Mutating a nanobody against a Blautia Tad2 family protein

The target was a Thoeris anti-defense Tad2 family protein from an unclassified Blautia, and the sequence used may be one domain of it. The site combined a helical stretch of mixed acidic and hydrophobic residues with neighbouring strands, loops and a second acidic patch.

Target sequence: MNIYNAVKQALQEKKVMYRREVAELLGCNIAVVIKPTNSYGCCVIETVRRMEGKWVVEKAGTLWNPTADDLQAEDWTSLE

Starting nanobody (VHH): QVKLEESGGGLVQAGGSLRLSCAASERISNLFGMAWFRQAPGAEREFVAVISWEVGNTYYADSVKGRFTISRDNAKVTVYLQMNNLKREDTAVYFCAVLVGYRGFRRAENYDYWGQGTQVTVSS

All structures and binding effects described here were predicted, and none was measured. Residues are numbered sequentially along each chain, not by an antibody scheme.

In the starting model, the binder's F32 (CDR1), V50, S52, N57 and Y59 (CDR2), and F105 and R106 (CDR3) gathered around the target helix carrying E21, V22, E24, L25 and L26. Elsewhere in CDR3, Y102 lay against target V22 and V32, while R107 and N110 met target D69. Each variant was built on the best design so far, called the baseline, and compared with it. Mutations always refer to the binder.

1. With F105H and N110R made in CDR3, predicted binding was poorer. F105 had rested on target E21 and L25, and N110 had hydrogen-bonded to target D69. An arginine might seem a natural partner for that aspartate, but the variant could not be placed reliably on the target, so its contacts were unknown and neither mutation could be singled out.

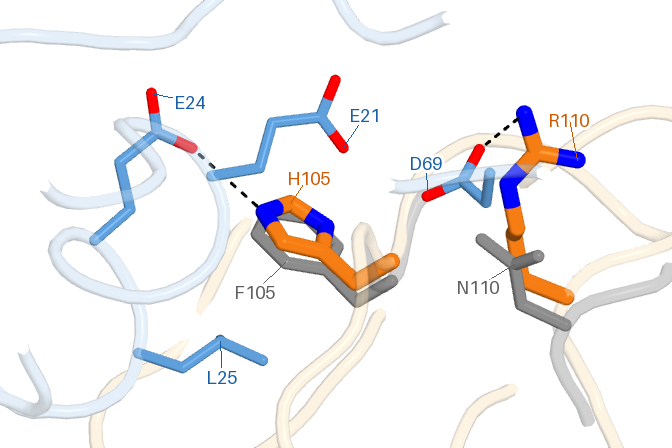
F105H and N110R beside target E21, E24, L25 and D69, with old side chains in gray, new ones in orange and target residues in blue. Throughout, dashed lines are the polar contacts of just the one model drawn; only those that persist from model to model count as bonds in the text.

2. The N57D, R106P mutant showed greatly diminished binding in the prediction. N57 had hydrogen-bonded to the backbone of target L25 and L26, and R106 had formed salt bridges with target E21 and E24. No dependable pose emerged. Plausibly, adding a negative charge and removing a positive one suited this acidic helix badly, and proline also lacks a backbone NH to donate.

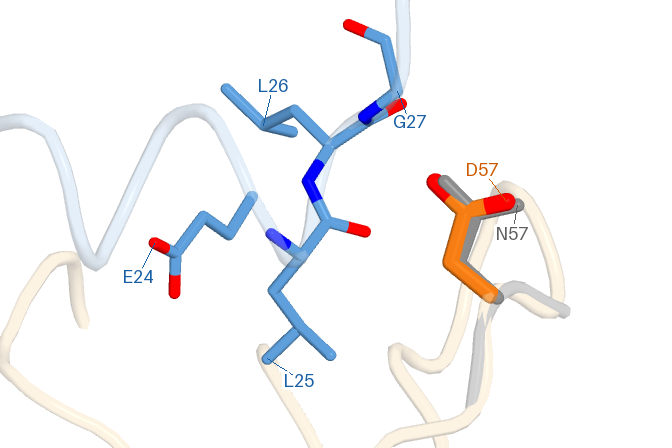
N57D near target E24, L25, L26 and G27, with the variant laid onto the earlier design's pose.

3. When V55Y was applied in CDR2, modelled binding strengthened. Valine had only grazed target L26, whereas tyrosine packed against L26 and I30 and hydrogen-bonded to E58. Its ring and hydroxyl appeared to suit a hydrophobic patch with a polar rim. Binder E54 gained a salt bridge to target K59, though it also neared the like-charged E58, and binder N57 lost its backbone hydrogen bonds. This variant became the baseline.

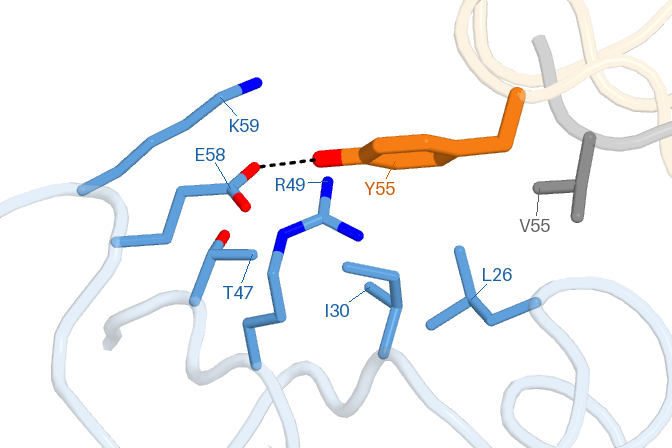
V55Y among target L26, I30, T47, R49, E58 and K59.

4. The variant combining S52N in CDR2 and R103H in CDR3 was predicted to bind far more tightly than the baseline. Asparagine lay against target L25, as serine had. Histidine kept arginine's packing on target T67 and added a hydrogen bond to D70, while binder Y102 shifted from target V22 to I45. The new bond was an attractive explanation, but the mutations arrived together and shared the credit. Both were carried forward alongside Y55.

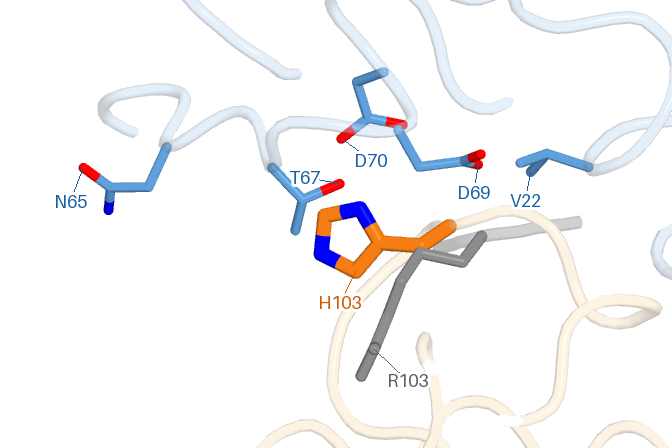
R103H with target V22, N65, T67, D69 and D70.

5. With F105Y, binding was expected to be poorer. Phenylalanine had packed on target E21, E24 and L25. Tyrosine kept E21 and L25, along with the backbone hydrogen bond to E21, but traded packing on E24 for a hydrogen bond. The contacts did not clearly explain the loss, a reminder that an added hydrogen bond need not be a net gain.

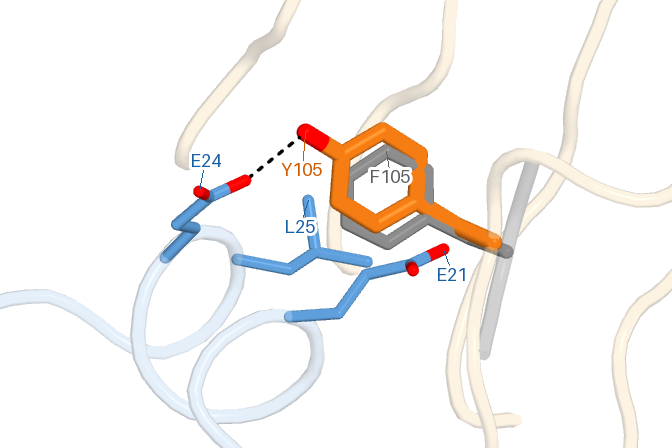
F105Y against target E21, E24 and L25.

6. The double reversion Y55V, H103R sharply diminished predicted binding. Valine merely brushed target I30 and lost tyrosine's hydrogen bond to E58, while arginine stayed on target T67 without bonding to D70. The salt bridge from binder E54 to target K59 also went. Binder N52 remained, so it was evidently not enough to sustain the gains alone.

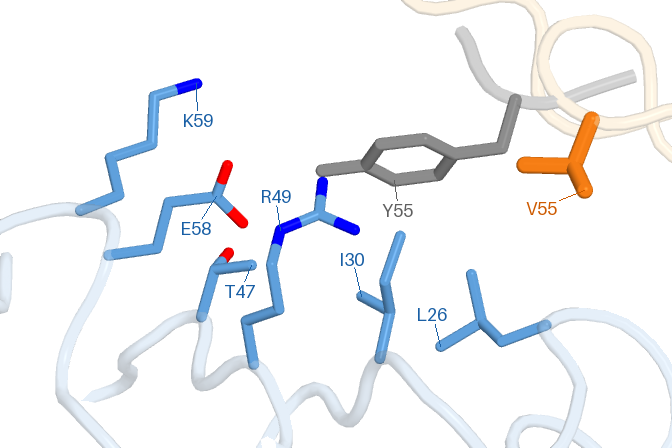
Y55V among target L26, I30, T47, R49, E58 and K59.

7. When Y55T and H103R were applied, modelled binding weakened greatly. Threonine made no lasting contact, and the links to target E58, K59 and D70 were again lost. Although threonine carries a hydroxyl, it was probably too short to stand in for tyrosine. The accompanying arginine may have accounted for part of the loss.

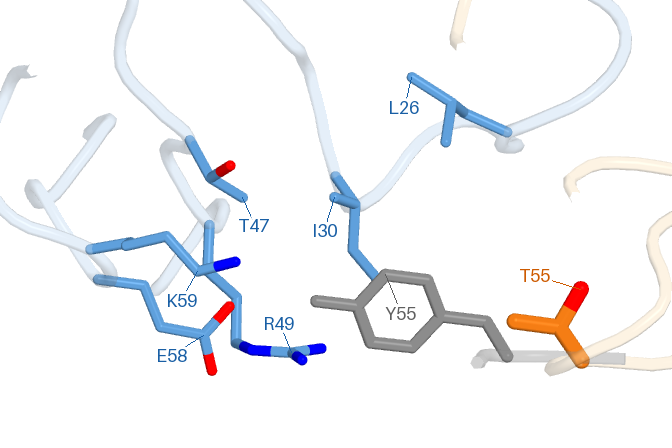
Y55T with target L26, I30, T47, R49, E58 and K59.

8. The N30G, H103R variant was predicted to bind less tightly than the baseline. Binder position 30, in CDR1, had no persistent target contact as either residue, while arginine at 103 again lacked the hydrogen bond to target D70. This pointed to histidine as the better fit, although an effect of glycine on the CDR1 loop could not be excluded.

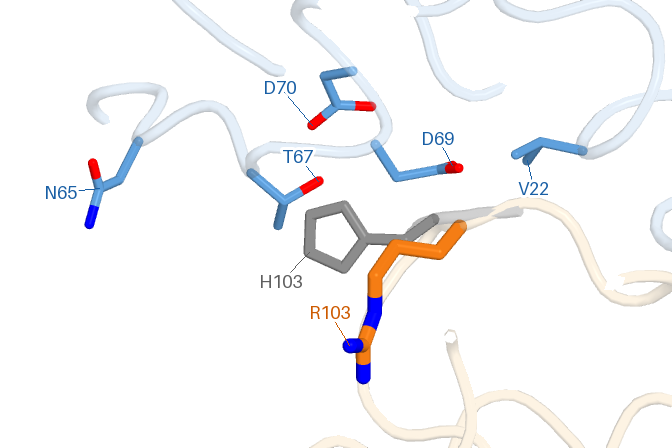
H103R near target V22, N65, T67, D69 and D70.

9. With F32A and F105Y together, predicted binding was poorer. Alanine gave up the packing of F32 on target V22, L25 and L26, and binder Y102 moved onto those residues, leaving target I45. Y105 hydrogen-bonded to target E24 but no longer lay on L25. Since F105Y had been unfavorable alone, the loss could not be assigned to alanine.

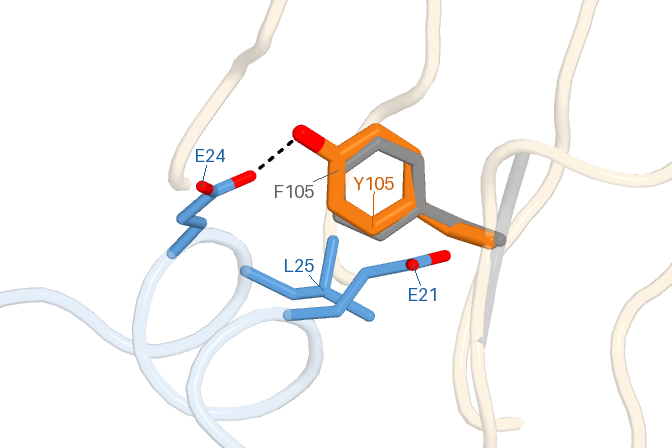
F105Y beside target E21, E24 and L25.

10. The R106K mutant had diminished binding in the model. Lysine kept the backbone hydrogen bond to target E21 and the salt bridge to E24, but lost the salt bridge to E21. Arginine's broad guanidinium group may span the glutamates better than lysine's single amine. Binder F32 and Y55 also slipped off target L26, so the effect was not purely local.

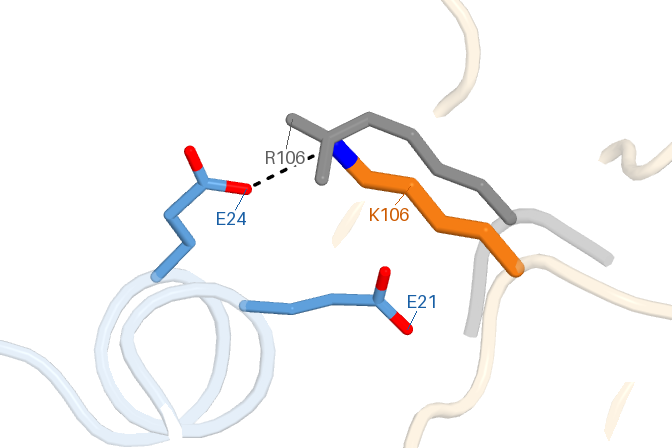
R106K with target E21 and E24.

11. When N52R and Y55N were applied in CDR2, predicted binding weakened. Arginine exchanged firm packing on target L25 for glancing contact with L25, L26 and V32. Asparagine only skimmed target L25, L26 and G27, losing tyrosine's hold on I30 and E58. Binder Y102 gained contacts, including a hydrogen bond to the backbone of target R19, but these apparently did not make up for the looser CDR2.

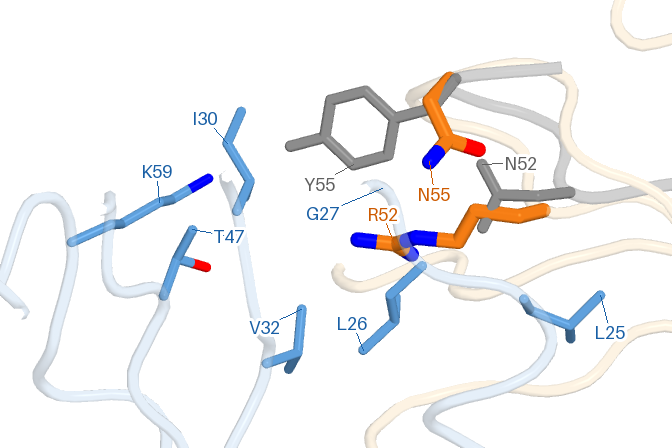
Y55N and N52R near target L25, L26, G27, I30, V32, T47 and K59.

12. The F32L variant was predicted to bind far less tightly than the baseline. Phenylalanine had covered target V22, L25 and L26, whereas leucine kept no steady contact. Retaining hydrophobic character was therefore not sufficient, although the lost packing need not have been the whole cause.

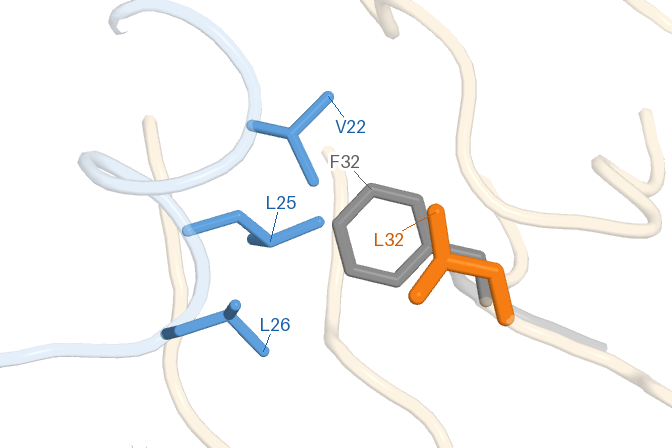
F32L facing target V22, L25 and L26.

13. With Y59V in CDR2, binding was expected to be comparable. Valine still packed on target E24 and also touched L25, suggesting that this position did not need an aromatic ring. Binder R106 lost its salt bridge to target E21 here too, so that bridge alone probably did not explain the R106K result. The baseline was kept.

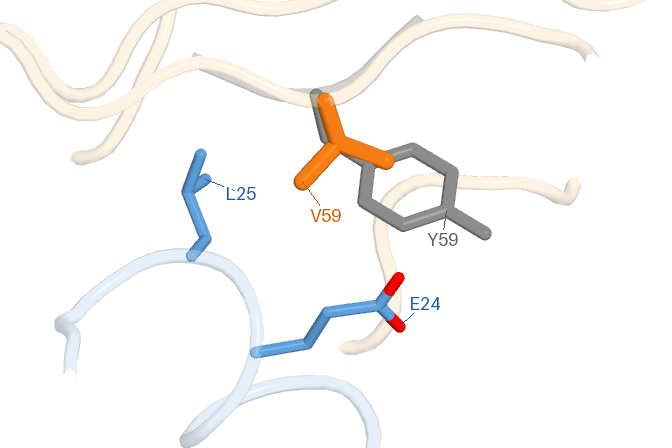
Y59V beside target E24 and L25.

14. The CDR2 mutant V50K, T58S showed greatly diminished predicted binding. V50 had packed against target L25, which binder T58 had only grazed. The variant had no trustworthy pose. A charged lysine pressed against leucine was the likelier culprit on chemical grounds, but the mutations were not tested separately.

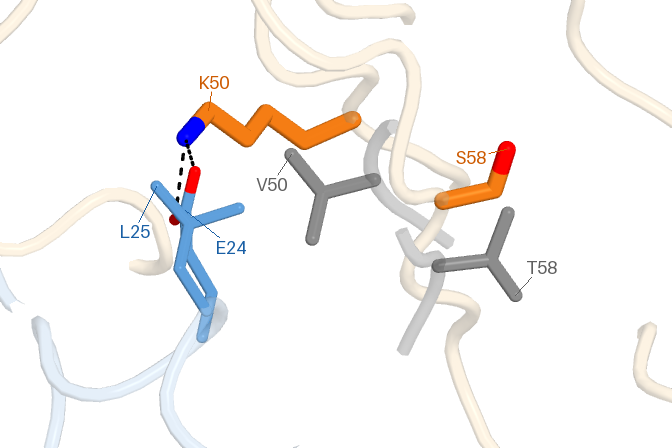
V50K and T58S near target E24 and L25.

15. When I51W in CDR2 and Y102L in CDR3 were applied, modelled binding weakened greatly. Tryptophan lost isoleucine's faint contact with target L25, while leucine preserved tyrosine's packing on target V32 and I45. Binder Y55 left target L26, binder F105 left E24, and binder E109 approached the like-charged D69. These scattered changes suggested disturbed loop positioning, which either mutation could have caused.

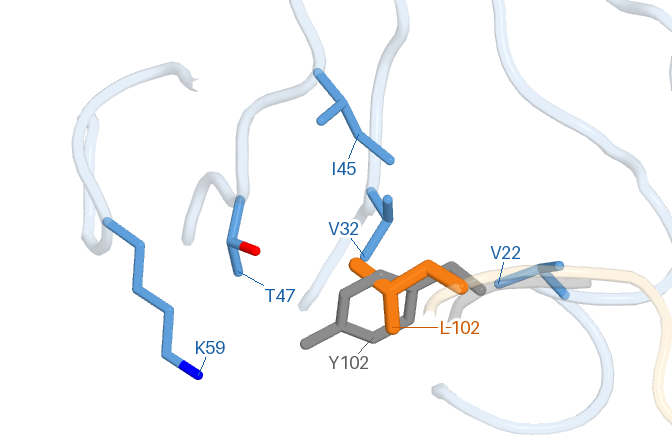
Y102L among target V22, V32, I45, T47 and K59.

16. The N57Y, F105H variant was predicted to bind about as tightly as the baseline. Y57 kept asparagine's packing on target L25 and L26 and extended it to G27. H105 stayed on target E21 and L25 and added hydrogen bonds to E24 and the E21 backbone. Histidine was thus tolerated in this setting, unlike the pairing in variant 1, though opposing effects may have cancelled. Neither mutation was kept.

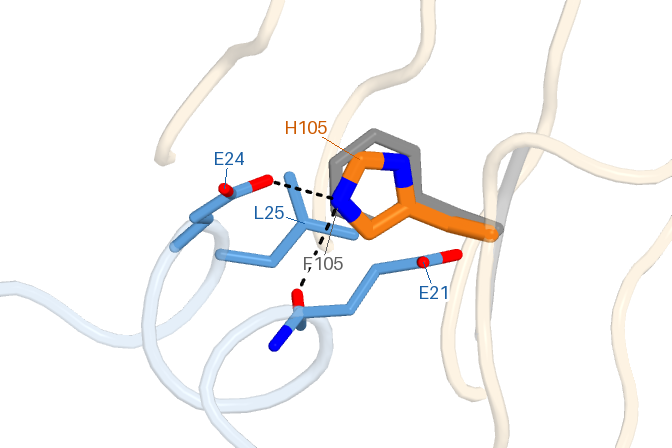
F105H against target E21, E24 and L25.

17. With F32G, predicted binding was comparable, and the baseline stood. Glycine lost the packing on target V22, L25 and L26, while binder N52 and N57 made new contacts with L26. Lost packing alone therefore could not explain the large penalty for leucine at this position. Glycine's flexibility may have let the loops adjust, but the contacts did not settle the matter.

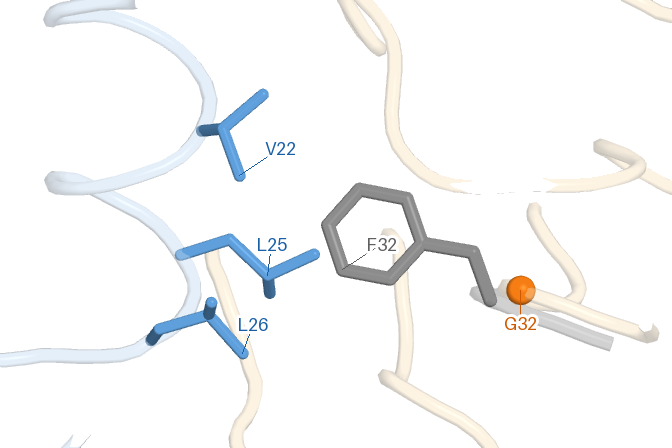
F32G facing target V22, L25 and L26.

18. The Y55R, G104S mutant preserved binding in the model and was not adopted. Arginine left target L26 but packed on I30 and formed a salt bridge with E58, despite nearing the positive R49. In CDR3, serine turned glycine's light touch on target E21 into packing and a hydrogen bond, while binder F105 and R106 lost their backbone bonds to E21. A long side chain able to reach target E58 seemed workable at position 55.

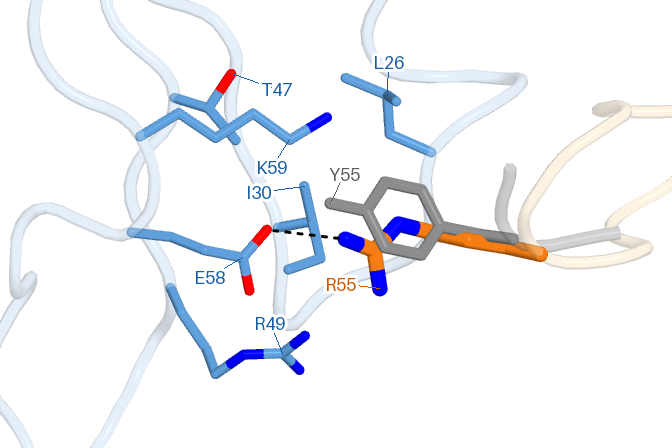
Y55R among target L26, I30, T47, R49, E58 and K59.

19. When G104S was applied alone, predicted binding persisted essentially unchanged. Serine again hydrogen-bonded to target E21, and the backbone bonds from binder F105 and R106 again disappeared, apparently an even exchange. This also implied that arginine at 55 had been roughly neutral in the previous variant. The baseline was retained.

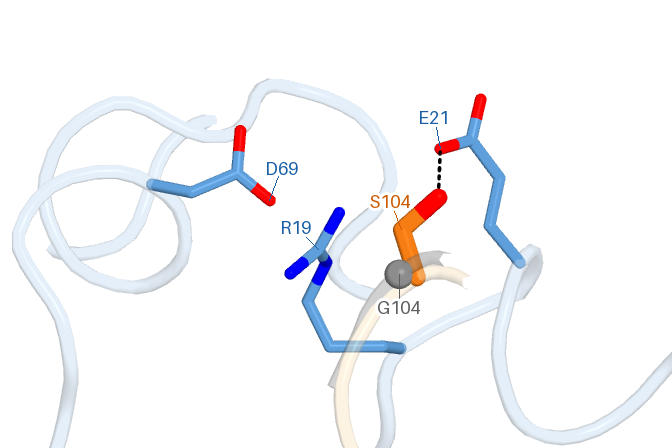
G104S near target R19, E21 and D69.

The best design overall was variant 4, carrying S52N, V55Y and R103H. It had a confidently modelled interface and was predicted to bind far better than the starting nanobody.

Final sequence: QVKLEESGGGLVQAGGSLRLSCAASERISNLFGMAWFRQAPGAEREFVAVINWEYGNTYYADSVKGRFTISRDNAKVTVYLQMNNLKREDTAVYFCAVLVGYHGFRRAENYDYWGQGTQVTVSS

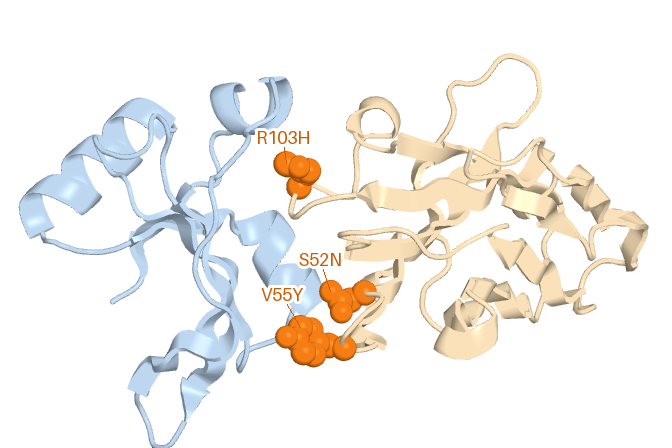
The whole final complex, with the target in pale blue, the binder in pale orange and side chains that differ from the start as orange spheres.

The predictions favored a binder that covered the target's hydrophobic L25 and L26 while offering hydrogen-bond donors and positive charges to the acidic residues nearby. The clearest gain from a single mutation came at binder position 55, where a long side chain reached target I30 and E58: tyrosine was favored, arginine appeared comparable, and variants with short residues fared worse. Histidine at 103, bonding to target D70, was favored together with asparagine at 52. Around target E21 and E24, the models preferred phenylalanine to tyrosine at 105 and arginine to lysine at 106. Binder V50 on target L25, Y102 on V32 and I45, and R107 and N110 on D69 also formed part of the interface, though none was tested alone.

The models tolerated valine at 59, serine at 104 and glycine at 32, without gain. They argued against leucine at 32 and against the pairs F105H with N110R, N57D with R106P, V50K with T58S, and I51W with Y102L. More tentatively, they favored keeping charge out of the packing against target L25 and keeping added acidic groups away from the target's glutamate-bearing helix.